Shaping a minibinder against a thioesterase-like protein

The target is a fluoroacetyl-CoA-specific thioesterase-like domain-containing protein from Actinomycetota, possibly just one domain of it. The site is a stretch of strands and neighbouring loops, and the binder is a helical protein of 74 residues. Nothing here is measured: all structures and effects on binding are computed.

Target sequence: MTVETGMRGEATLVVTEADTACALGSGDIDVLGTPRLIALCEEATMAALVGSLEANSSSVGMRIRVDHLQPTPVGAQVSAEATLEKIDGRRLTFTVSVSDSGGLVAAGKITRVLIDRDKFMGKCCSTN

Starting binder: DDDDDDDDAQEFVDAVRRLERLLRRIGDSRVYRRFVDRLRRIAVDYVVNGRLDGRYYIDLIYGYRRELIREARR

Predicted structure:
């Protein structure tokens, strides 16, 4: 399996009450919460890597720079797209954008780090 | 670095969304995908770099809209 620049992934969400800023505790308005939008962007980055990693490999989020530029109401659909732009050792830099039916909602960059699952969990849980 | 940056961000996103509406009205899937891909890259660059020169990015979107309108009139 090989990770290559240009790989793309998508993720889609129909906004529910549970996805709002109010429900997530990140604000007091009933629109798509920024934490959920960021998770959707990460879902898109994970989708870009499907089938490209070794069986015992994965990735974790490291850096997120995303501007949430347009609100989205409950019931509306948003889609995130991610493109792998740069590979620097284990660091994978993606561009991401989010759109609703009216167009651009958010844009930015996400860095993920390739990891070995067992080694990572061993260090996290102090089990090695 | 204050209110001006916030005003530019709002103007930028509005300009992009207006152009996206025009692209949807044109209805050509290849034209749509090509411009949307470019717009997404510009939006990323704006987020990373545009706080220092947001007017540049807004004017860039306006220029693309004029280009698209001229192309559609042919």
């Amino acid at each position: 399996m090989t990770v290559e620049t240009g790989m793309r992934g998508e993720a889609t969400l129909v906004v529910t009450e549970a996805d709002t800023a109010c429900a997530l505790g990140s604000g007091d308005i009933d629109v798509l919460g920024t934490p959920r939008l960021i998770a959707l962007c990460e879902e898109a980055t994970m989708a870009a890597l499907v089938g490209s990693l070794e069986a015992n490999s994965s990735s974790v989020g490291m850096r997120i720079r995303v501007d949430h530029l347009q609100p989205t109401p409950v019931g509306a659909q948003v889609s995130a797209e991610a493109t792998l732009e740069k590979i620097d050792g284990r660091r994978l830099t993606f561009t991401v954008s989010v759109s609703d039916s009216g167009g651009l909602v958010a844009a930015g960059k996400i860095t993920r780090v390739l990891i070995d699952r067992d080694k990572f969990m061993g260090k996290c849980c102090s089990t090695n | 670095d204050d209110d001006d940056d916030d005003d530019d961000a709002q103007e930028f996103v509005d300009a992009v969304r207006r152009l996206e509406r025009l692209l949807r009205r044109i209805g050509d899937s290849r034209v749509y995908r090509r411009f949307v891909d470019r717009l997404r890259r510009i939006a990323v660059d704006y987020v990373v770099n545009g706080r220092l020169d947001g007017r540049y990015y807004i004017d860039l979107i306006y220029g693309y809209r004029r280009e698209l309108i001229r192309e559609a009139r042919r």

Each round makes swaps in the parent, the best binder so far. Residues belong to the binder unless marked as the target's.

Problem: Are glutamate 20 to aspartate, arginine 40 to proline and valine 47 to leucine likely to make the binder stickier?

Solution: No, likely far less sticky. In the parent, Glu20 hydrogen-bonds to the backbone of target Leu104, Arg40 forms a salt bridge with target Glu81, and Val47 rests on target Asp67 and Ala107. The variant cannot be placed reliably. Proline may disrupt the second helix, but no swap is isolated.

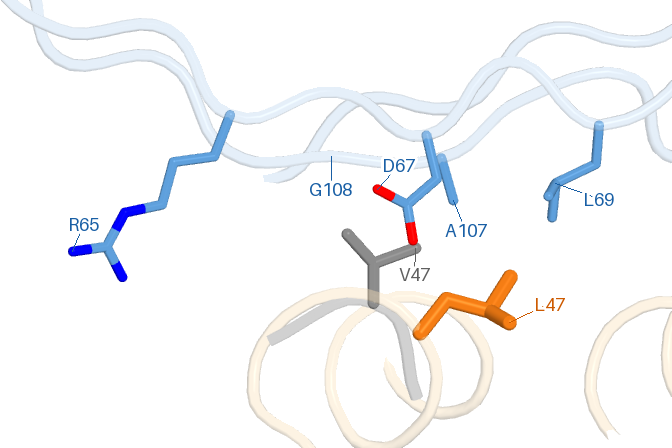
Valine 47 to leucine near target Asp67 and Ala107, with the old side chain gray, the new orange and target residues blue. Each close-up shows one of several predicted models, with close polar atoms joined by dashes; the text follows the consensus of the predictions, so the two can differ.

Problem: How does arginine 17 to isoleucine compare with the parent?

Solution: It probably underperforms badly. Arg17, on the first helix, pairs with target Asp100 and hydrogen-bonds to the backbone of target Gly103 and Leu104. Isoleucine's side chain can do neither, which may explain why no dependable pose emerges.

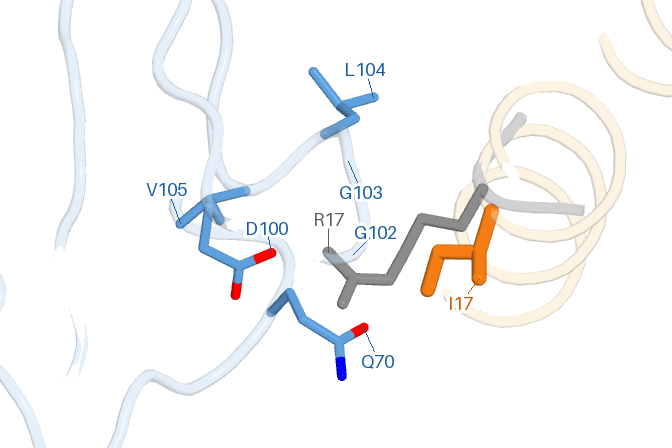
Arginine 17 to isoleucine, laid onto the parent's pose, near target Asp100, Gly103 and Leu104.

Problem: Say we introduce valine 16 to aspartate, aspartate 37 to asparagine and arginine 40 to lysine. Gain, loss or no real change?

Solution: A large predicted loss, with the pose uncertain. Asn37 removes a negative charge near target Glu81, but Asp16 puts one where valine touched target Leu104. Lys40 stays positive yet offers fewer hydrogen bonds than arginine. The effects cannot be separated.

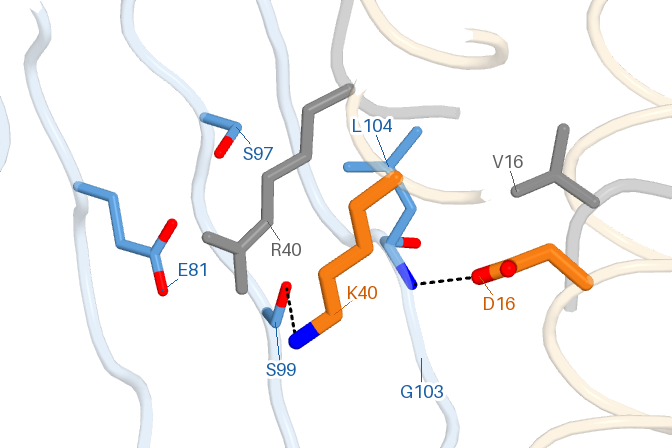
Arginine 40 to lysine and valine 16 to aspartate, with target Glu81, Ser97 and Leu104.

Problem: Would alanine 9 to arginine and arginine 51 to glycine tighten or loosen the grip?

Solution: Tighten it, by prediction, and this becomes the parent. Ala9 had no lasting contact, whereas Arg9 pairs with target Asp67 and leans on target Leu69. Gly51 removes a positive charge near target Arg65. Either may help, although Arg40 loses its salt bridge.

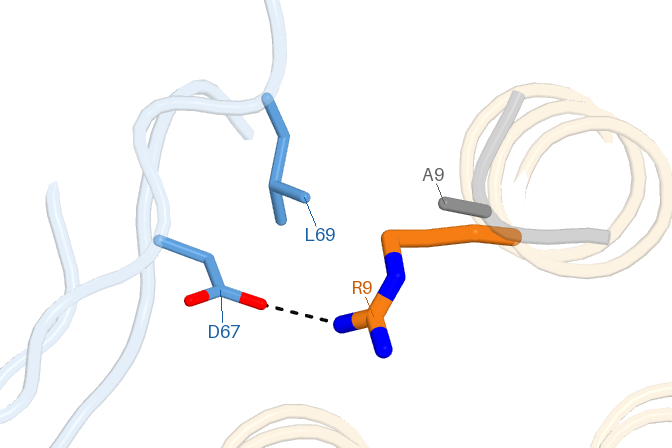
Alanine 9 to arginine beside target Asp67 and Leu69.

Problem: After valine 13 to methionine, does the binder bind more or less avidly?

Solution: Far less avidly, the prediction suggests. Val13 nestles against target Leu69 and Gln70, while the variant finds no convincing placement. The longer side chain may not fit there.

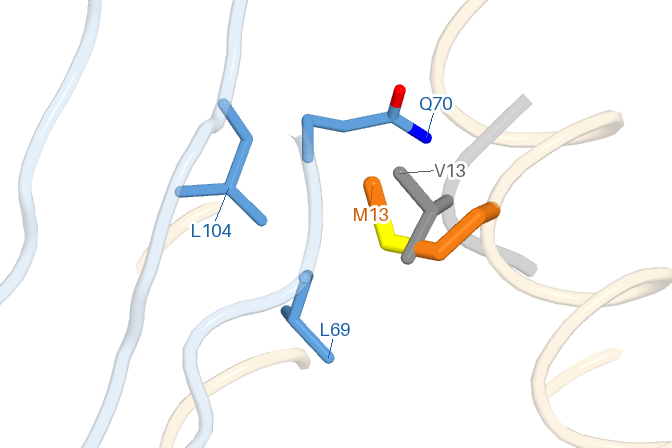
Valine 13 to methionine near target Leu69, Gln70 and Leu104.

Problem: Are glutamine 10 to histidine, arginine 17 to isoleucine and arginine 33 to tyrosine likely to add stickiness?

Solution: No, the binder is likely much less sticky, and its pose is unresolved. Gln10 hydrogen-bonded to target Gln70, and Arg33 had no regular partner. Ile17 was already very costly alone, so little can be said of the others.

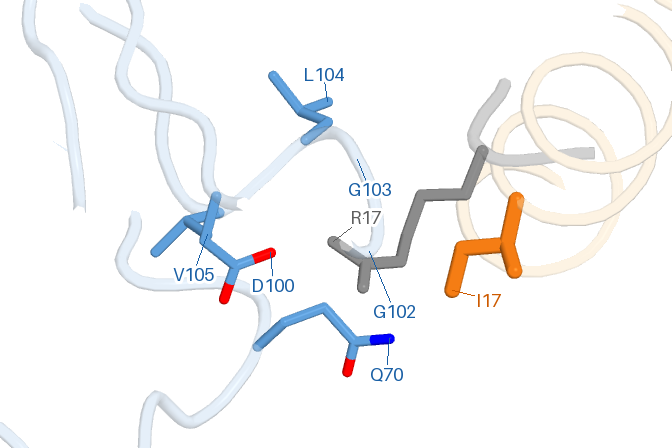
Arginine 17 to isoleucine near target Gln70, Asp100 and Gly103.

Problem: How do aspartate 1 to glycine, glutamate 20 to serine and isoleucine 61 to leucine affect the binder?

Solution: It probably falls far short of the parent, and lacks a trustworthy pose. Only Glu20 was steadily engaged, at target Gly103 and Leu104, so shortening it is the natural suspect.

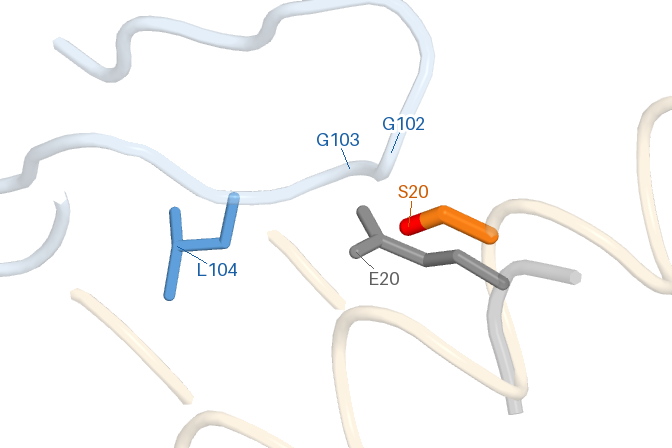
Glutamate 20 to serine near target Gly102, Gly103 and Leu104.

Problem: Take phenylalanine 12 to isoleucine, glutamate 20 to tyrosine and arginine 24 to threonine. Gain, loss or neither?

Solution: A heavy computed loss, with no clear docking. Phe12 only grazed target Leu104, but Glu20 and Arg24 hydrogen-bonded to the backbone of target Leu104 and Ser101, respectively. A bulky ring and a short threonine may be poor substitutes.

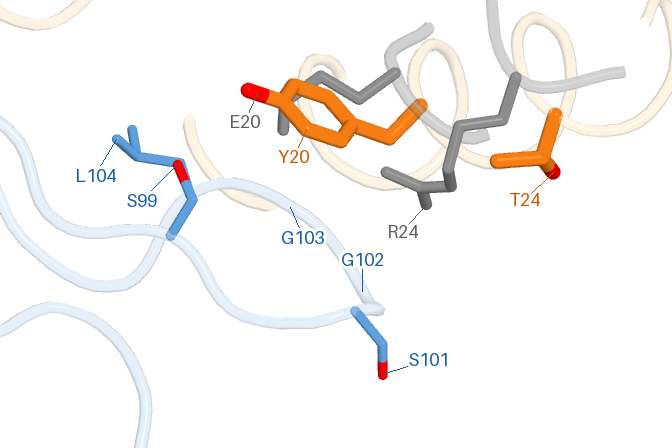
Glutamate 20 to tyrosine and arginine 24 to threonine, with target Ser101, Gly103 and Leu104.

Problem: Would glutamate 20 to serine alone tighten or loosen the grip?

Solution: It is expected to loosen it. Serine merely brushes target Gly102 and Gly103, apparently too short for the backbone bond to target Leu104, though Arg40 regains its salt bridge. The drop is milder than with Gly1 and Leu61 alongside, and contacts do not explain that difference.

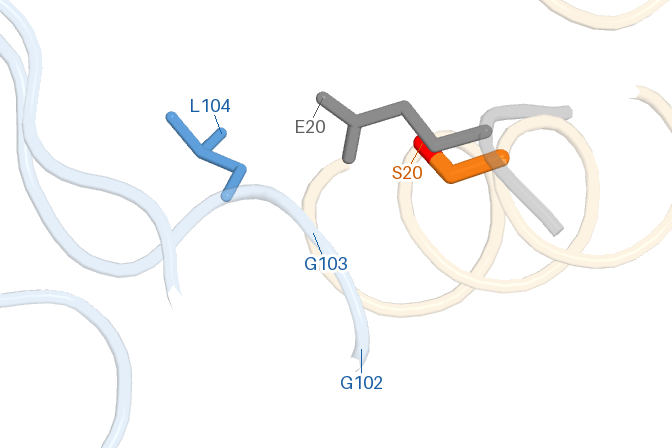
Glutamate 20 to serine beside target Gly102, Gly103 and Leu104.

Problem: After valine 44 to isoleucine, valine 48 to glutamate and alanine 72 to leucine, is binding more or less avid?

Solution: More avid in the model, so all three carry forward. On the second helix, the larger Ile44 keeps target Thr95 and adds target Lys109. Glu48 still touches that lysine and pairs with target Arg65, while Leu72 stays off the interface. These additions may outweigh the loss of Arg9's salt bridge and Val47's backbone bond to target Arg65.

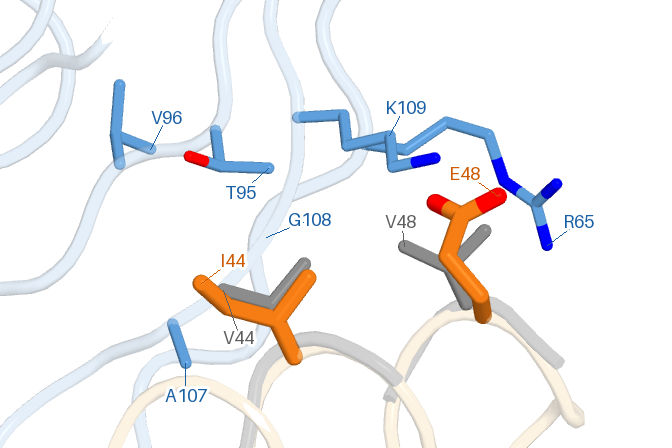
Valine 44 to isoleucine and valine 48 to glutamate, with target Arg65, Thr95 and Lys109.

Problem: Is glutamate 48 to methionine likely to make the binder stickier?

Solution: Yes, likely stickier, and it is kept. Methionine gives up the salt bridge but lies against target Arg65, Gly108 and Lys109. Arginine and lysine have long hydrocarbon stems, and covering them may be worth more than an exposed charge pair.

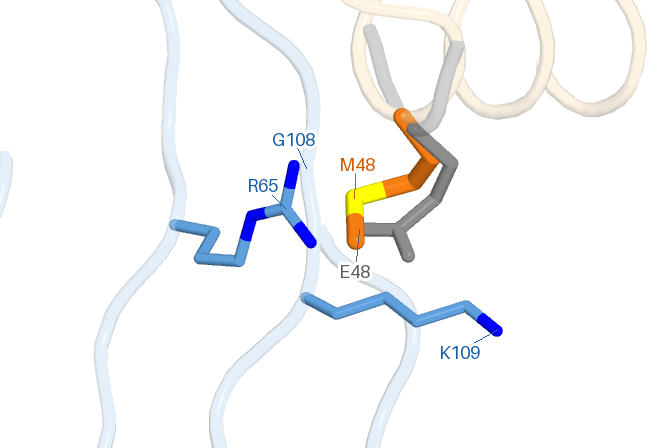
Glutamate 48 to methionine with target Arg65, Gly108 and Lys109.

Problem: How do aspartate 14 to alanine, valine 16 to alanine and the binder's arginine 65 to lysine compare with the parent?

Solution: The variant probably outperforms it, and replaces it. Ala16 only skims target Leu104, where valine packed, and the other two make no lasting contact. Glu20 gains a hydrogen bond to target Ser99, and Arg21 takes over target Gly102 from Arg24. The first helix may settle better, though no single swap earns the credit.

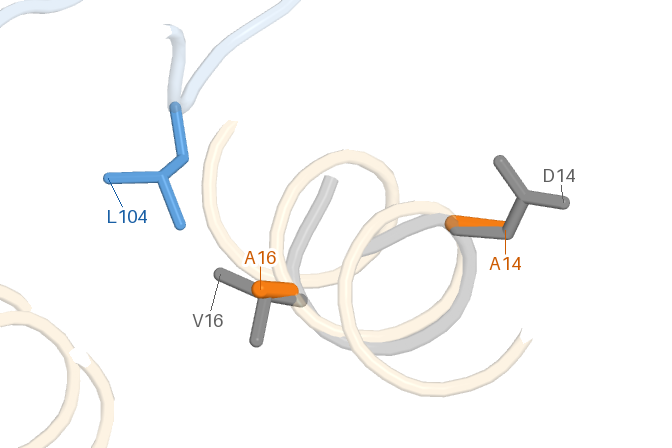
Valine 16 to alanine and aspartate 14 to alanine, with target Leu104.

Problem: Suppose we make aspartate 1 to glycine, leucine 23 to isoleucine and leucine 52 to arginine. Gain, loss or no change?

Solution: A predicted gain, giving a new parent. None of these positions steadily touches the target before or after. Arg33 now rests on target Arg8, and Met48 on target Gly108, but the contacts offer no direct explanation.

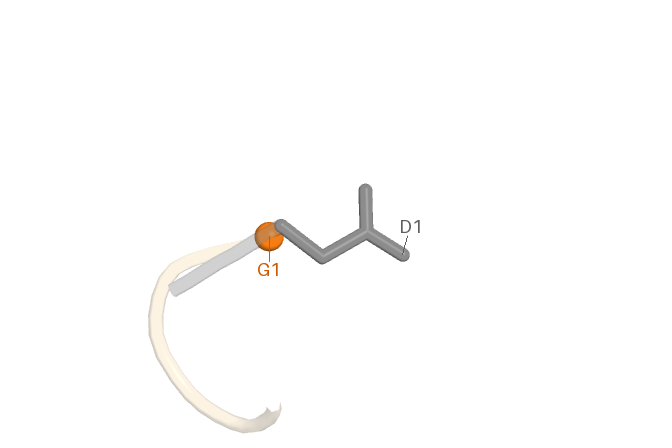
Aspartate 1 to glycine, with no target residue close enough to draw.

Problem: Would arginine 24 to valine, arginine 40 to glutamate and alanine 43 to arginine tighten or loosen the grip?

Solution: Loosen it sharply, by prediction, leaving no credible pose. Valine cannot replace Arg24's bonds to the backbone of target Asp100 and Ser101. Glu40 would face the like charge of target Glu81, and Arg43 may crowd target Leu104, where alanine fitted. Any could contribute.

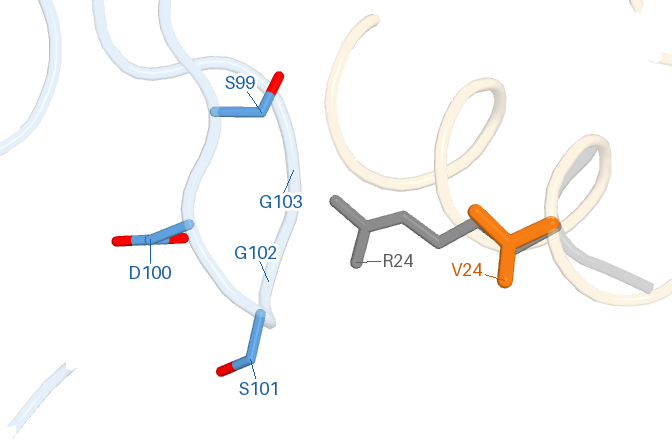
Arginine 24 to valine, laid onto the parent's pose, near target Asp100 and Ser101.

Problem: After arginine 17 to serine, arginine 21 to tyrosine and arginine 24 to glutamine, does the binder hold more or less avidly?

Solution: Much less avidly, as modelled. Ser17 keeps a backbone bond to target Leu104 but loses the salt bridge to target Asp100. Tyr21 and Gln24 hardly reach the loop their arginines bonded to, and Glu20 loses its backbone bond too. Thinning this network probably explains the decline.

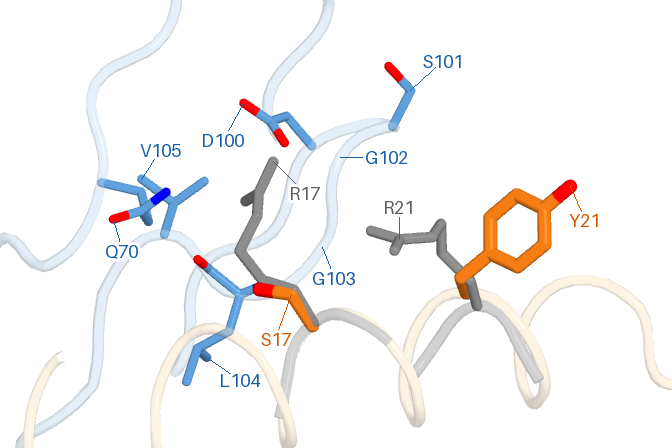
Arginine 17 to serine and arginine 21 to tyrosine, with target Asp100, Ser101, Gly102 and Leu104.

Problem: Are phenylalanine 12 to proline and arginine 40 to tryptophan likely to make the binder stickier?

Solution: No, likely far less sticky, with its placement in doubt. Phe12 had little contact, but proline could distort the first helix. Tryptophan cannot reproduce Arg40's salt bridge to target Glu81 and may not suit its spot over target Ser97.

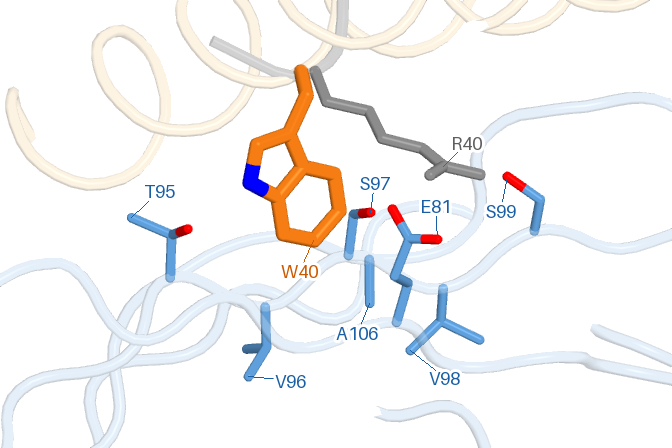
Arginine 40 to tryptophan, laid onto the parent's pose, near target Glu81 and Ser97.

Problem: How do glutamate 20 to glycine and arginine 55 to glutamate affect the binder?

Solution: It probably underperforms the parent. Position 55 stays off the interface, while Gly20 gives up target Ser99, Gly103 and Leu104. That is the likelier cause, despite new hydrogen bonds from Arg40 to target Glu81 and Thr95.

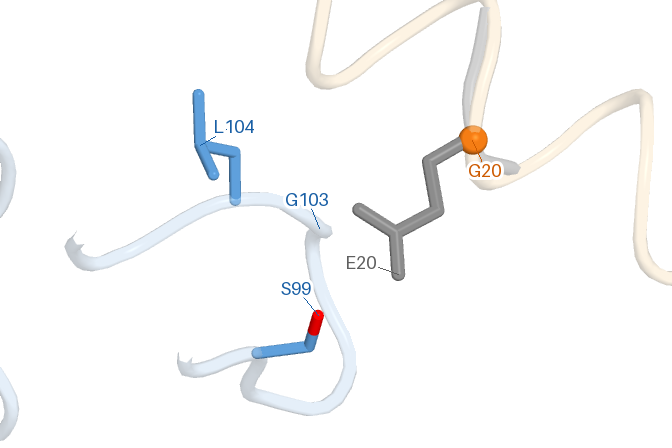
Glutamate 20 to glycine near target Ser99, Gly103 and Leu104.

Problem: Say we try glutamate 20 to lysine. Gain, loss or no real change?

Solution: A large predicted loss. Lysine still reaches target Ser99 and Gly103 but loses the backbone bond to target Leu104, and Arg21 lets go of target Gly102. Unlike glutamate, lysine's side chain cannot accept a hydrogen bond, and its charge may disturb the neighbouring arginines.

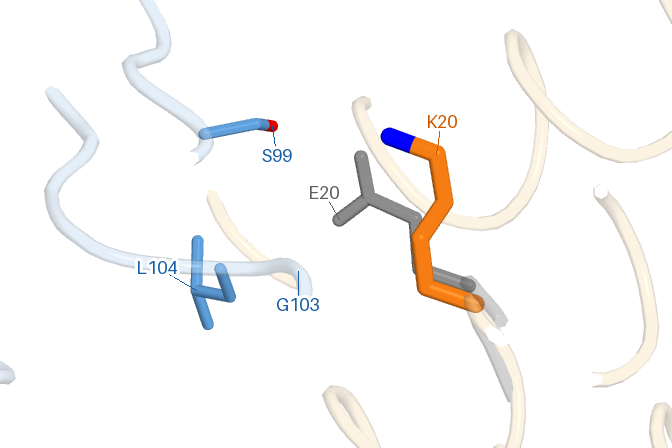
Glutamate 20 to lysine with target Ser99, Gly103 and Leu104.

Problem: Would alanine 16 to isoleucine, glutamate 20 to asparagine and valine 47 to leucine tighten or loosen the grip?

Solution: They are expected to loosen it greatly. Ile16 presses on target Leu69 and Leu104, Asn20 trades target Ser99 for Gln70, and Leu47 trades target Asp67 for Gly108. The binder shifts, perhaps pushed by the added bulk, and Arg17 loses its salt bridge to target Asp100.

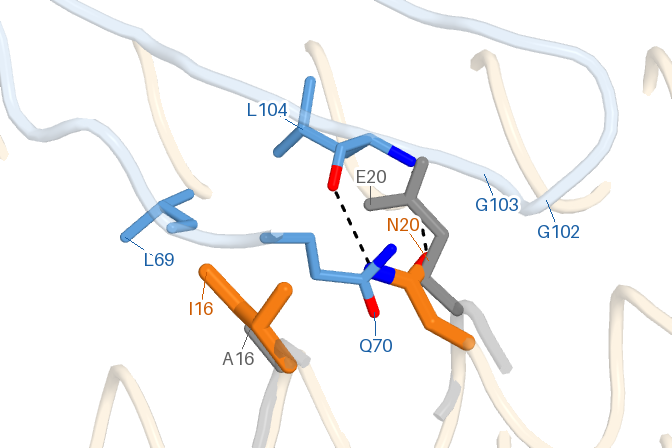
Glutamate 20 to asparagine and alanine 16 to isoleucine, with the parent laid onto the new pose, near target Leu69, Gln70 and Leu104.

The best design overall comes from the round that introduced Gly1, Ile23 and Arg52. It is predicted to bind far better than the start, with a confidently modelled interface.

Final binder: GDDDDDDDRQEFVAAARRLERLIRRIGDSRVYRRFVDRLRRIAIDYVMNGGRDGRYYIDLIYGYKRELIRELRR

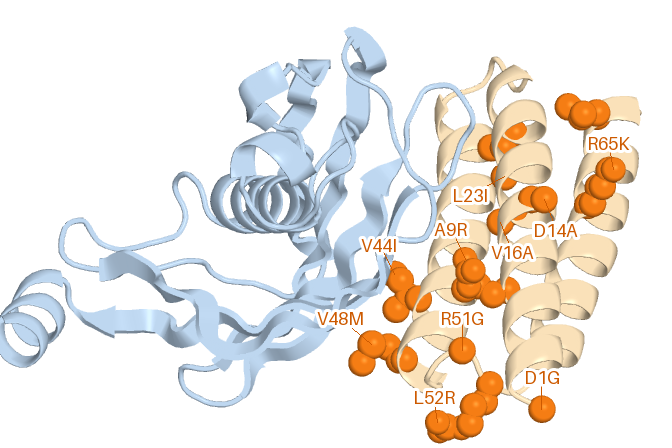
The final complex, with the target pale blue, the binder pale orange and side chains that differ from the start as orange spheres.

The predictions favor a polar first helix against the target's loop from Asp100 to Leu104. Arg17 supplies a salt bridge and backbone bonds, Glu20 bonds to target Ser99 and the Leu104 backbone, and Arg21 and Arg24 hold the loop's backbone. Compact Val13 suits target Leu69, and alanine suffices at 16.

On the second helix, they favor Arg40 at target Glu81 and Ser97, flanked by charge pairs from Arg33, Asp37 and Arg41 to target Glu81, Arg8 and Glu85, respectively. Beyond these come nonpolar side chains: small Ala43, Ile44, Val47 and flexible Met48, which is preferred to glutamate despite the positive charges nearby.

The predictions disfavor replacing Arg17 or Glu20 and lengthening Val13. Replacing Arg40, adding helical prolines and enlarging 16, 43 or 47 also look risky, though these appear only in combination with other swaps.